Editing a minibinder against 2-phospho-L-lactate guanylyltransferase

The target, 2-phospho-L-lactate guanylyltransferase from Planctomycetaceae (possibly one domain of it): MSENGCIAVFVKTPELSPVKTRLAAGIGEAAAREFYIASVKAVEALVANAREEFGLTPFWAVAEEEALSHERWHAFESISQGTGQLGDRLHHVYEQLVDRFDFVLFIGADAPQLTLSLLKEADSVMDSHPFAISRTDDGGYSLFAGGKQLPANVWRSVPYSAETTAEEFCLRLRQFGEVAELETTFDVDDLQTLQRLADHSAEGLLPAQIEAIELARQFSHLQS

The starting binder, 64 residues long: MRFSPETQARIENIRDRARGLSYVIEAFESGDLDDSPFPGVSREKEARFIAEQLASILRDAAAL

A model of the two together, with the target as the first chain:
Amino acid sequence: MSENGCIAVFVKTPELSPVKTRLAAGIGEAAAREFYIASVKAVEALVANAREEFGLTPFWAVAEEEALSHERWHAFESISQGTGQLGDRLHHVYEQLVDRFDFVLFIGADAPQLTLSLLKEADSVMDSHPFAISRTDDGGYSLFAGGKQLPANVWRSVPYSAETTAEEFCLRLRQFGEVAELETTFDVDDLQTLQRLADHSAEGLLPAQIEAIELARQFSHLQS
Amino acid sequence: MRFSPETQARIENIRDRARGLSYVIEAFESGDLDDSPFPGVSREKEARFIAEQLASILRDAAAL
């Protein structure tokens, strides 16, 4: 096994599960679904580029067991998120990967504006830190990286859906090692963050990422 | 057609947002997360969000 990291992209299958439901409440289900698909394609392009540039092995972490072979997820190897609450699912994916690679990155498909430089920074800090995190303004995080085993309780005891989620996760991680703080980011989860994406610079982004920003501009006008 | 194409599109938008909001309410009730794997939103803020979306839908429906 080479000394390389991997990245698991957490996704839901829009043909099987509701997606972007907070966004859908603001712009409608059809537009939100179209945006989600563009956001997945943006993240797919970014992760494929990271594989080419510095050897980060990609995985889809798929929410729906029946979608593991779905054509939407063909670009990378698919693994199941498993069952249970969010903490159970994060633990399940992490445990499958952390012994196979020097480190594991977790991202979702909710931040189409993520940069290759952020992924490079995460890869680089893992040479000297067992953990890294990119926090979001709402108290969550958009990226986590881990390079060592963690007990299930670290994942299960975090208060997800709270303003303290990232803080409480970091408190638990620090019992096992230092946590590097990366550049902050944001997820696109509702009309407000869609508008923030619409105003985001497209400089240096891949074509698929620019397409997601252009859709954000288009769909933000639906509420004017 | 009973409505102009413009009015019909507005009706469809209201319906689509109501569908999205119903999933948000279901997630709020169950405590399950929606489509974000790493959210930080509190229950108090989520309840306010639901109220804001209901008010927005109501305003648009009243303007039909």

The site has two parts. The binder's two helices rest against a largely helical stretch of the target, from Thr21 to Glu29. The loop between them places binder Phe38 among target Leu90, Phe106, Ile107 and Tyr141, and forms backbone hydrogen bonds along target Ser161 to Glu163.

Every structure and outcome here is predicted, with no binding measurements involved. Each candidate edits the best design so far, and its edits carry forward only if it ranks higher.

What does D32P do in the loop, where binder Asp32 only grazes target Gln85?

Result: The candidate ranks lower than the start. Proline brushes target Gln85 and Ser161, while binder Asp35 trades its contact with target Lys12 for a hydrogen bond to target Thr21. The rigid ring may restrict the loop while offering little in return.

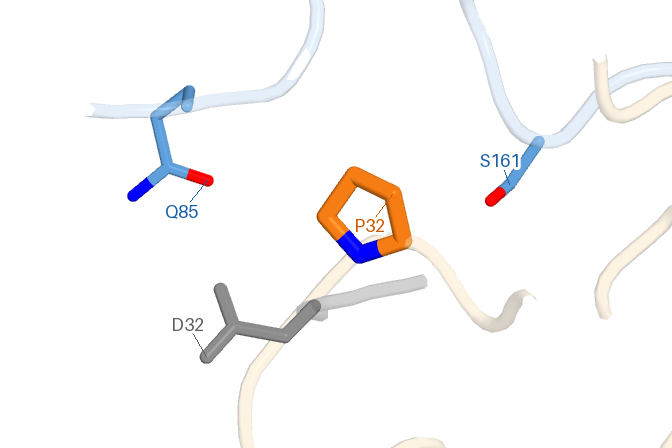
D32P near target Gln85 and Ser161, with the old side chain gray, the new one orange and target residues blue. Dashes in these pictures mark polar contacts in a single prediction; the text follows the consensus of the predictions, so the two can differ.

Binder Asp16, in the first helix, rests on target Gly28 and Glu29. How does D16E fare?

Result: The modelled interface improves, and the edit is kept. Glu16 also reaches target Ala30 and hydrogen-bonds to the backbone there and at Glu29, while binder Arg19 gains a salt bridge with target Glu29. The extra methylene probably brings the carboxylate within reach of free backbone NH groups at the start of a target helix.

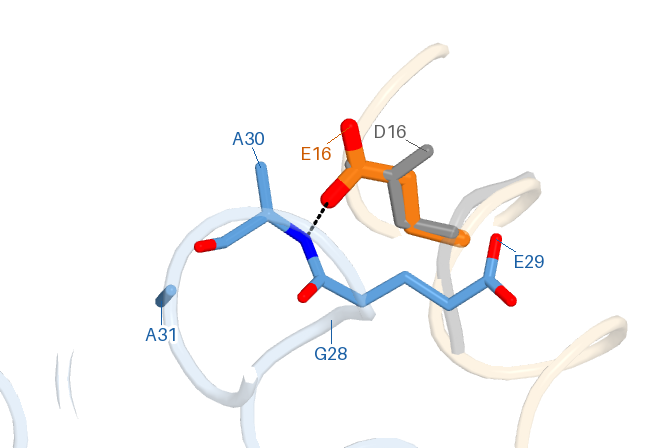
D16E with target Gly28, Glu29, Ala30 and Ala31.

One turn along, binder Gly20 lightly touches target Thr21, Ala24, Ala25 and Glu29. What follows from G20I?

Result: It comes out far behind in the prediction. Isoleucine presses against target Ala24, Ala25 and Glu29, but binder Asn13 and Glu16 lose hydrogen bonds to the backbone of target Ile27 and Ala30, respectively. Having no side chain, glycine likely lets the helices approach more closely.

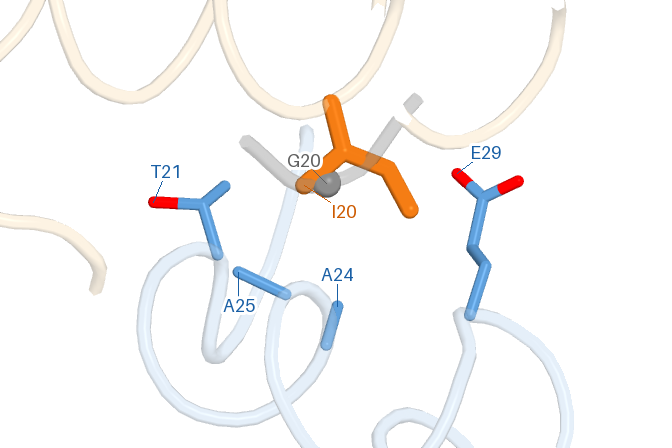
G20I facing target Thr21, Ala24, Ala25 and Glu29.

What about Q53R in the second helix, where binder Gln53 lies against target Ala25?

Result: The ranking is essentially unchanged, so glutamine stays. Arginine makes the same contact, and its charge finds no steady partner on the target.

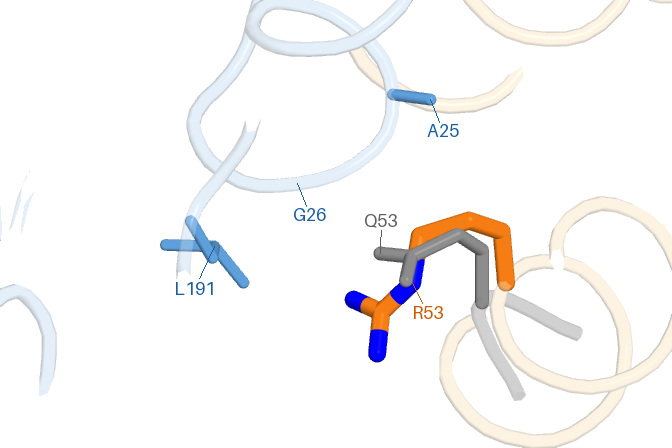
Q53R with target Ala25, Gly26 and Leu191.

Binder Asp35, in the loop, hydrogen-bonds to target Thr21, and binder Glu46, in the second helix, forms a salt bridge with target Arg22. What does D35S + E46D do?

Result: The pair is computed to be unfavorable. Asp46 keeps the salt bridge, but Ser35 has no lasting target contact, and binder Pro39 leaves target Leu86. Losing the bonds to Thr21 is a plausible cause, though the shorter acid at position 46 may contribute.

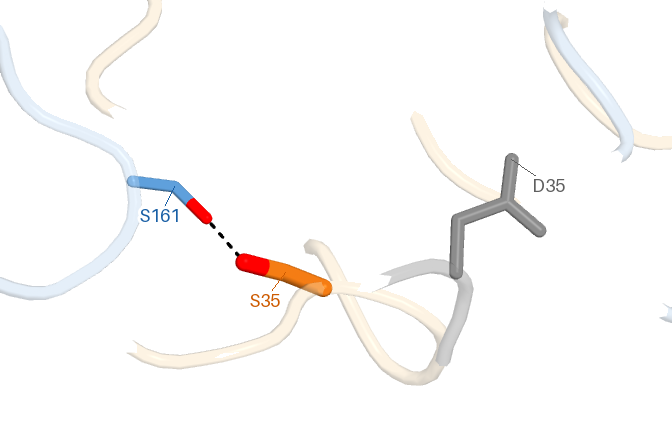
D35S near target Ser161, with the old binder overlaid on the new pose.

How does E46P alone compare, replacing the glutamate that pairs with target Arg22?

Result: The modelled interface deteriorates sharply. Pro46 makes no stable target contact, and binder Gly40 and Lys45 lose contacts with target Glu163, although binder Asp34 now pairs with target Arg22. Proline removes both a charge and a backbone NH, so it may disturb the helix as well.

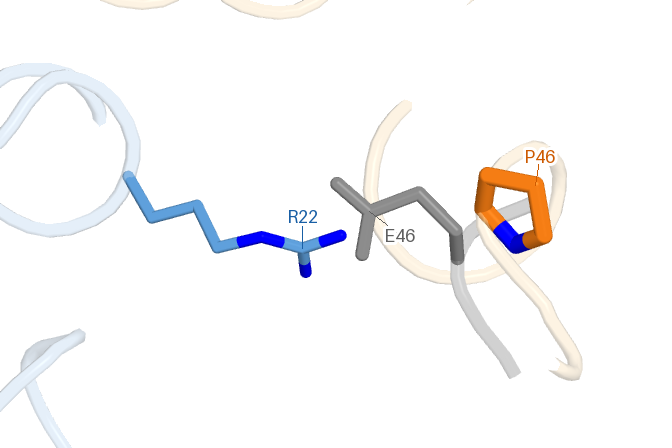
E46P beside target Arg22.

Binder Ser56, further along that helix, has no consistent target contact. What happens with S56L?

Result: The candidate ranks far lower, and the prediction cannot place the binder reliably. The contacts do not explain why.

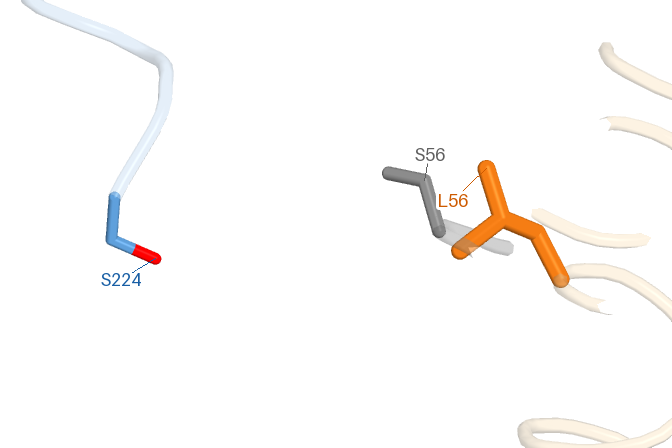
S56L with target Ser224.

In the loop, binder Pro37 sits against target Phe10. What does P37Y bring?

Result: The prediction is about level, and proline stays. Tyrosine keeps target Phe10, adds Leu86 and hydrogen-bonds to Gln81. The cost of burying a hydroxyl or loosening the backbone may offset these gains.

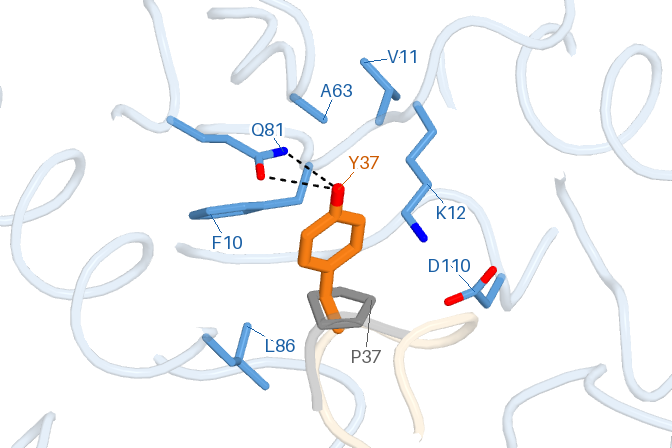
P37Y among target residues including Phe10, Gln81 and Leu86.

Binder Arg17, in the first helix, lies along target Ala25, Gly26 and Ile27, while binder Phe49, in the second, meets target Arg22 and Asp190. How does R17T + F49Y fare?

Result: It is computed to be strongly unfavorable, with no dependable binding arrangement. Threonine may be too short to replace arginine, or the tyrosine hydroxyl may fit poorly; their effects cannot be separated.

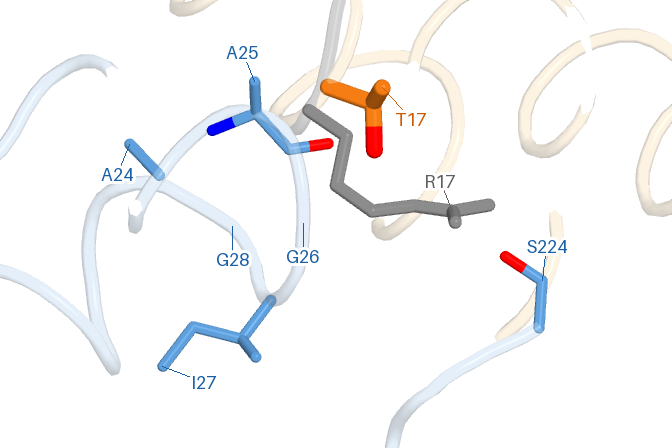
R17T near target Ala24 through Gly28, with the variant overlaid on the earlier design's pose.

Does R59M matter, given that binder Arg59, in the second helix, has no regular partner on the target?

Result: The ranking holds steady. Methionine finds no partner either, which suggests that the charge here contributes little.

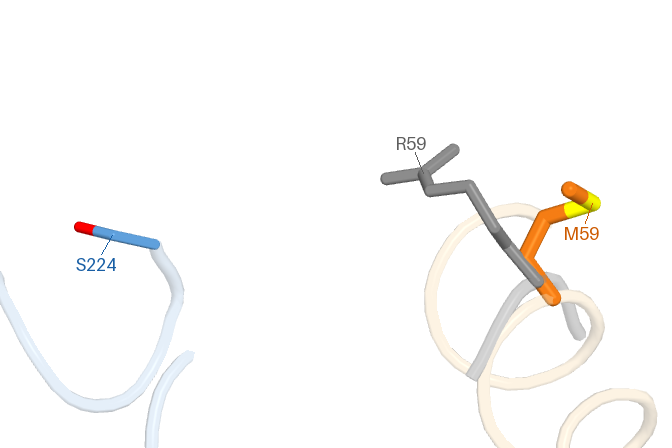
R59M with target Ser224.

What does E16H do where binder Glu16 touches target Gly28 and bonds to the backbone of target Glu29 and Ala30?

Result: This candidate falls far behind in the prediction, and its placement becomes uncertain. A bulky, mostly neutral ring probably suits the start of the target helix less well than either acid does.

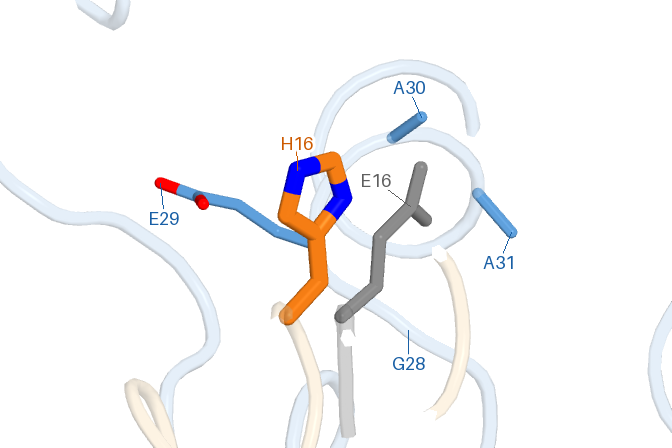
E16H with target Gly28, Glu29, Ala30 and Ala31.

How does R59Q fare, putting a neutral amide in place of the unengaged binder Arg59?

Result: It ranks about the same. Glutamine also forms no lasting target contact, so polarity here seems unimportant.

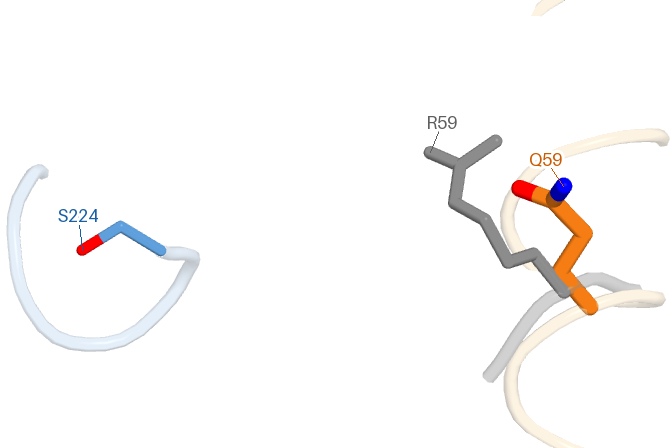
R59Q with target Ser224.

And R59H, which exchanges that same free arginine for a ring?

Result: Again the ranking hardly moves, and Arg59 stays. Histidine does not engage the target. The salt bridge from binder Arg19 to target Glu29 disappears, suggesting that it is dispensable.

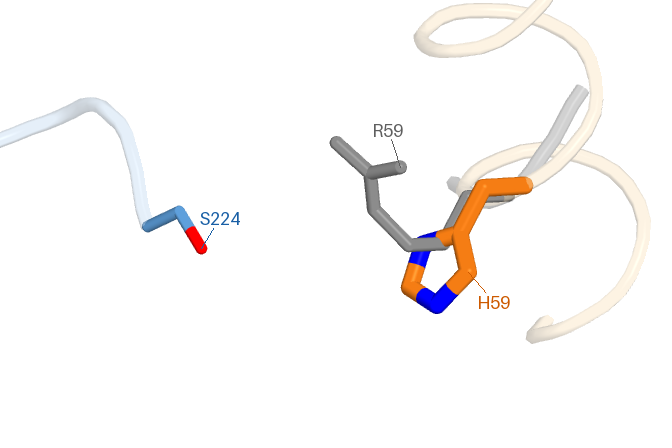
R59H with target Ser224.

Binder Val24, in the first helix, touches target Thr21 and Arg22, and binder Pro37 touches target Phe10. What comes of V24L + P37F?

Result: The pair ranks higher and becomes the best design so far. Leu24 keeps valine's partners, while Phe37 settles among target Phe10, Leu86, Leu90, Phe106, Ile107 and Gly108. Binder Glu16 also gains a backbone bond with target Glu29. The hydrophobic pocket may suit phenylalanine better than tyrosine, but Leu24 could also account for the gain.

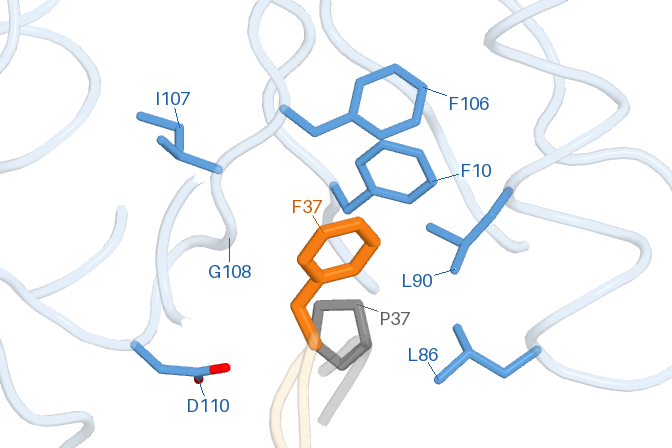
P37F among target residues including Phe10, Leu86, Leu90 and Phe106.

In the loop, the backbone of binder Asp34 hydrogen-bonds to target Lys12, and binder Glu46 still pairs with target Arg22. What does D34Y + E46Q do?

Result: The modelled interface deteriorates. Tyr34 rests on target Pro18, and Gln46 merely skims target Ser161, leaving binder Asp35 to pair with target Arg22. Removing two acids near basic target residues probably costs more than the loop's new backbone bonds return, though neither edit is tested alone.

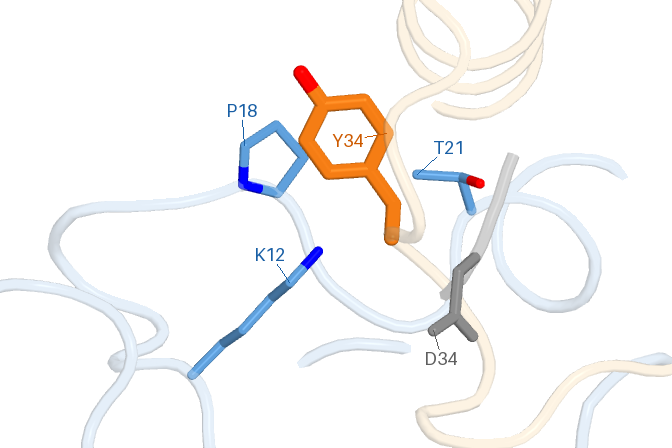
D34Y with target Lys12, Pro18 and Thr21, the old binder overlaid on the new pose.

Binder Pro39 leans on target Leu86. What happens to the loop with P39G?

Result: It comes out ahead in the prediction and is carried forward. Glycine itself makes only glancing contacts, but binder Phe38 gains contact with target Phe10 and a backbone bond to target Tyr141, and binder Gly40 bonds to the backbone of target Ala162. Added flexibility likely lets these neighbors seat more closely.

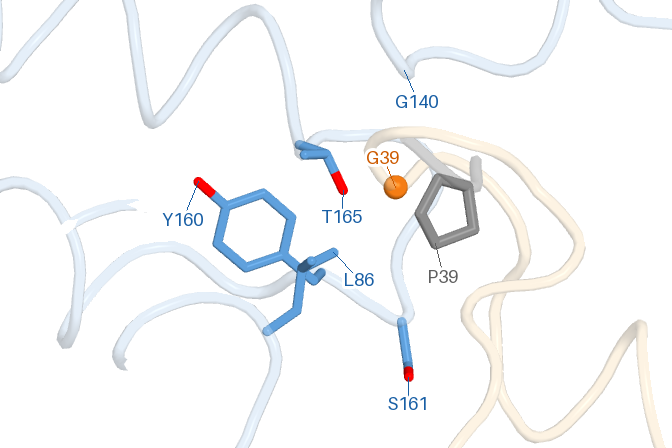
P39G with target Leu86, Gly140, Tyr160, Ser161 and Thr165.

How does S42Y fare, where binder Ser42 in the loop brushes target Ser161, Ala162 and Glu163?

Result: The edit is computed to be unfavorable. Tyrosine lies against target Ala162, but binder Gly40 loses its backbone bond to target Glu163. The large ring may push the loop out of alignment.

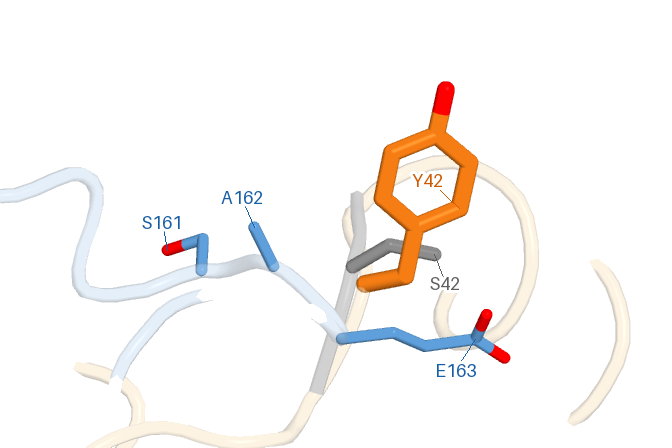
S42Y beside target Ser161, Ala162 and Glu163.

What does E46Y do, given that binder Glu46 both lies against target Arg22 and pairs with its charge?

Result: The candidate ranks much lower. Tyrosine still touches target Arg22 and hydrogen-bonds to target Thr21, but the salt bridge passes to binder Asp35, and binder Glu16 loses its bonds to target Glu29 and Ala30. A bulky neutral group here may shift the whole binder.

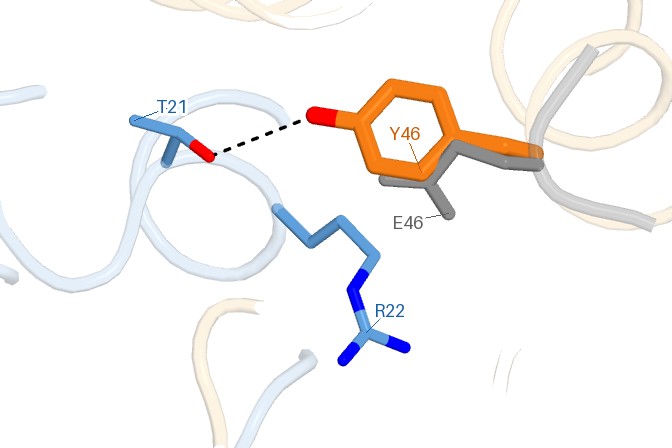
E46Y with target Thr21 and Arg22.

The best design overall carries D16E + V24L + P37F + P39G. It ranks far higher than the start, and its interface is predicted with confidence.

Its sequence: MRFSPETQARIENIRERARGLSYLIEAFESGDLDDSFFGGVSREKEARFIAEQLASILRDAAAL

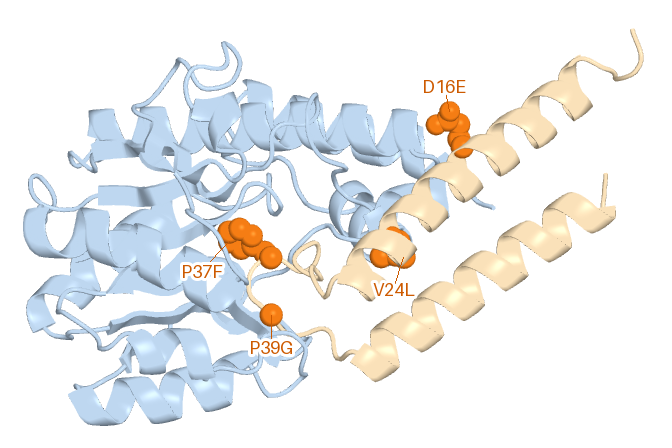
The final complex, with the target pale blue, the binder pale orange and side chains that differ from the start as orange spheres.

On the binder's first helix, the predictions favor glutamate at 16 to reach the backbone of target Glu29 and Ala30, and glycine at 20, where the helices pass closely. On the second, they favor an acid at 46 facing target Arg22. Binder Arg17, Leu24 and Phe49 supply the surrounding packing, though none is tested alone.

In the loop, the predictions favor hydrophobic rings at 37 and 38 for the pocket around target Phe10, with the caveats that Phe37 arrives together with Leu24 and Phe38 is never varied. Glycine at 39 appears to help its neighbors bond to the target backbone. Binder Asp35 holds target Thr21 and Arg22, while binder Asp32 and Asp34 pair with target Lys12.

The predictions weigh against bulk at binder positions 20 and 42, proline at 32, histidine at 16, losing the charge at 46 and, for unclear reasons, leucine at 56. Positions 53 and 59 tolerate the replacements tried. Extra contacts from one side chain tend not to help when they cost hydrogen bonds to the target backbone at Ala30 or Glu163.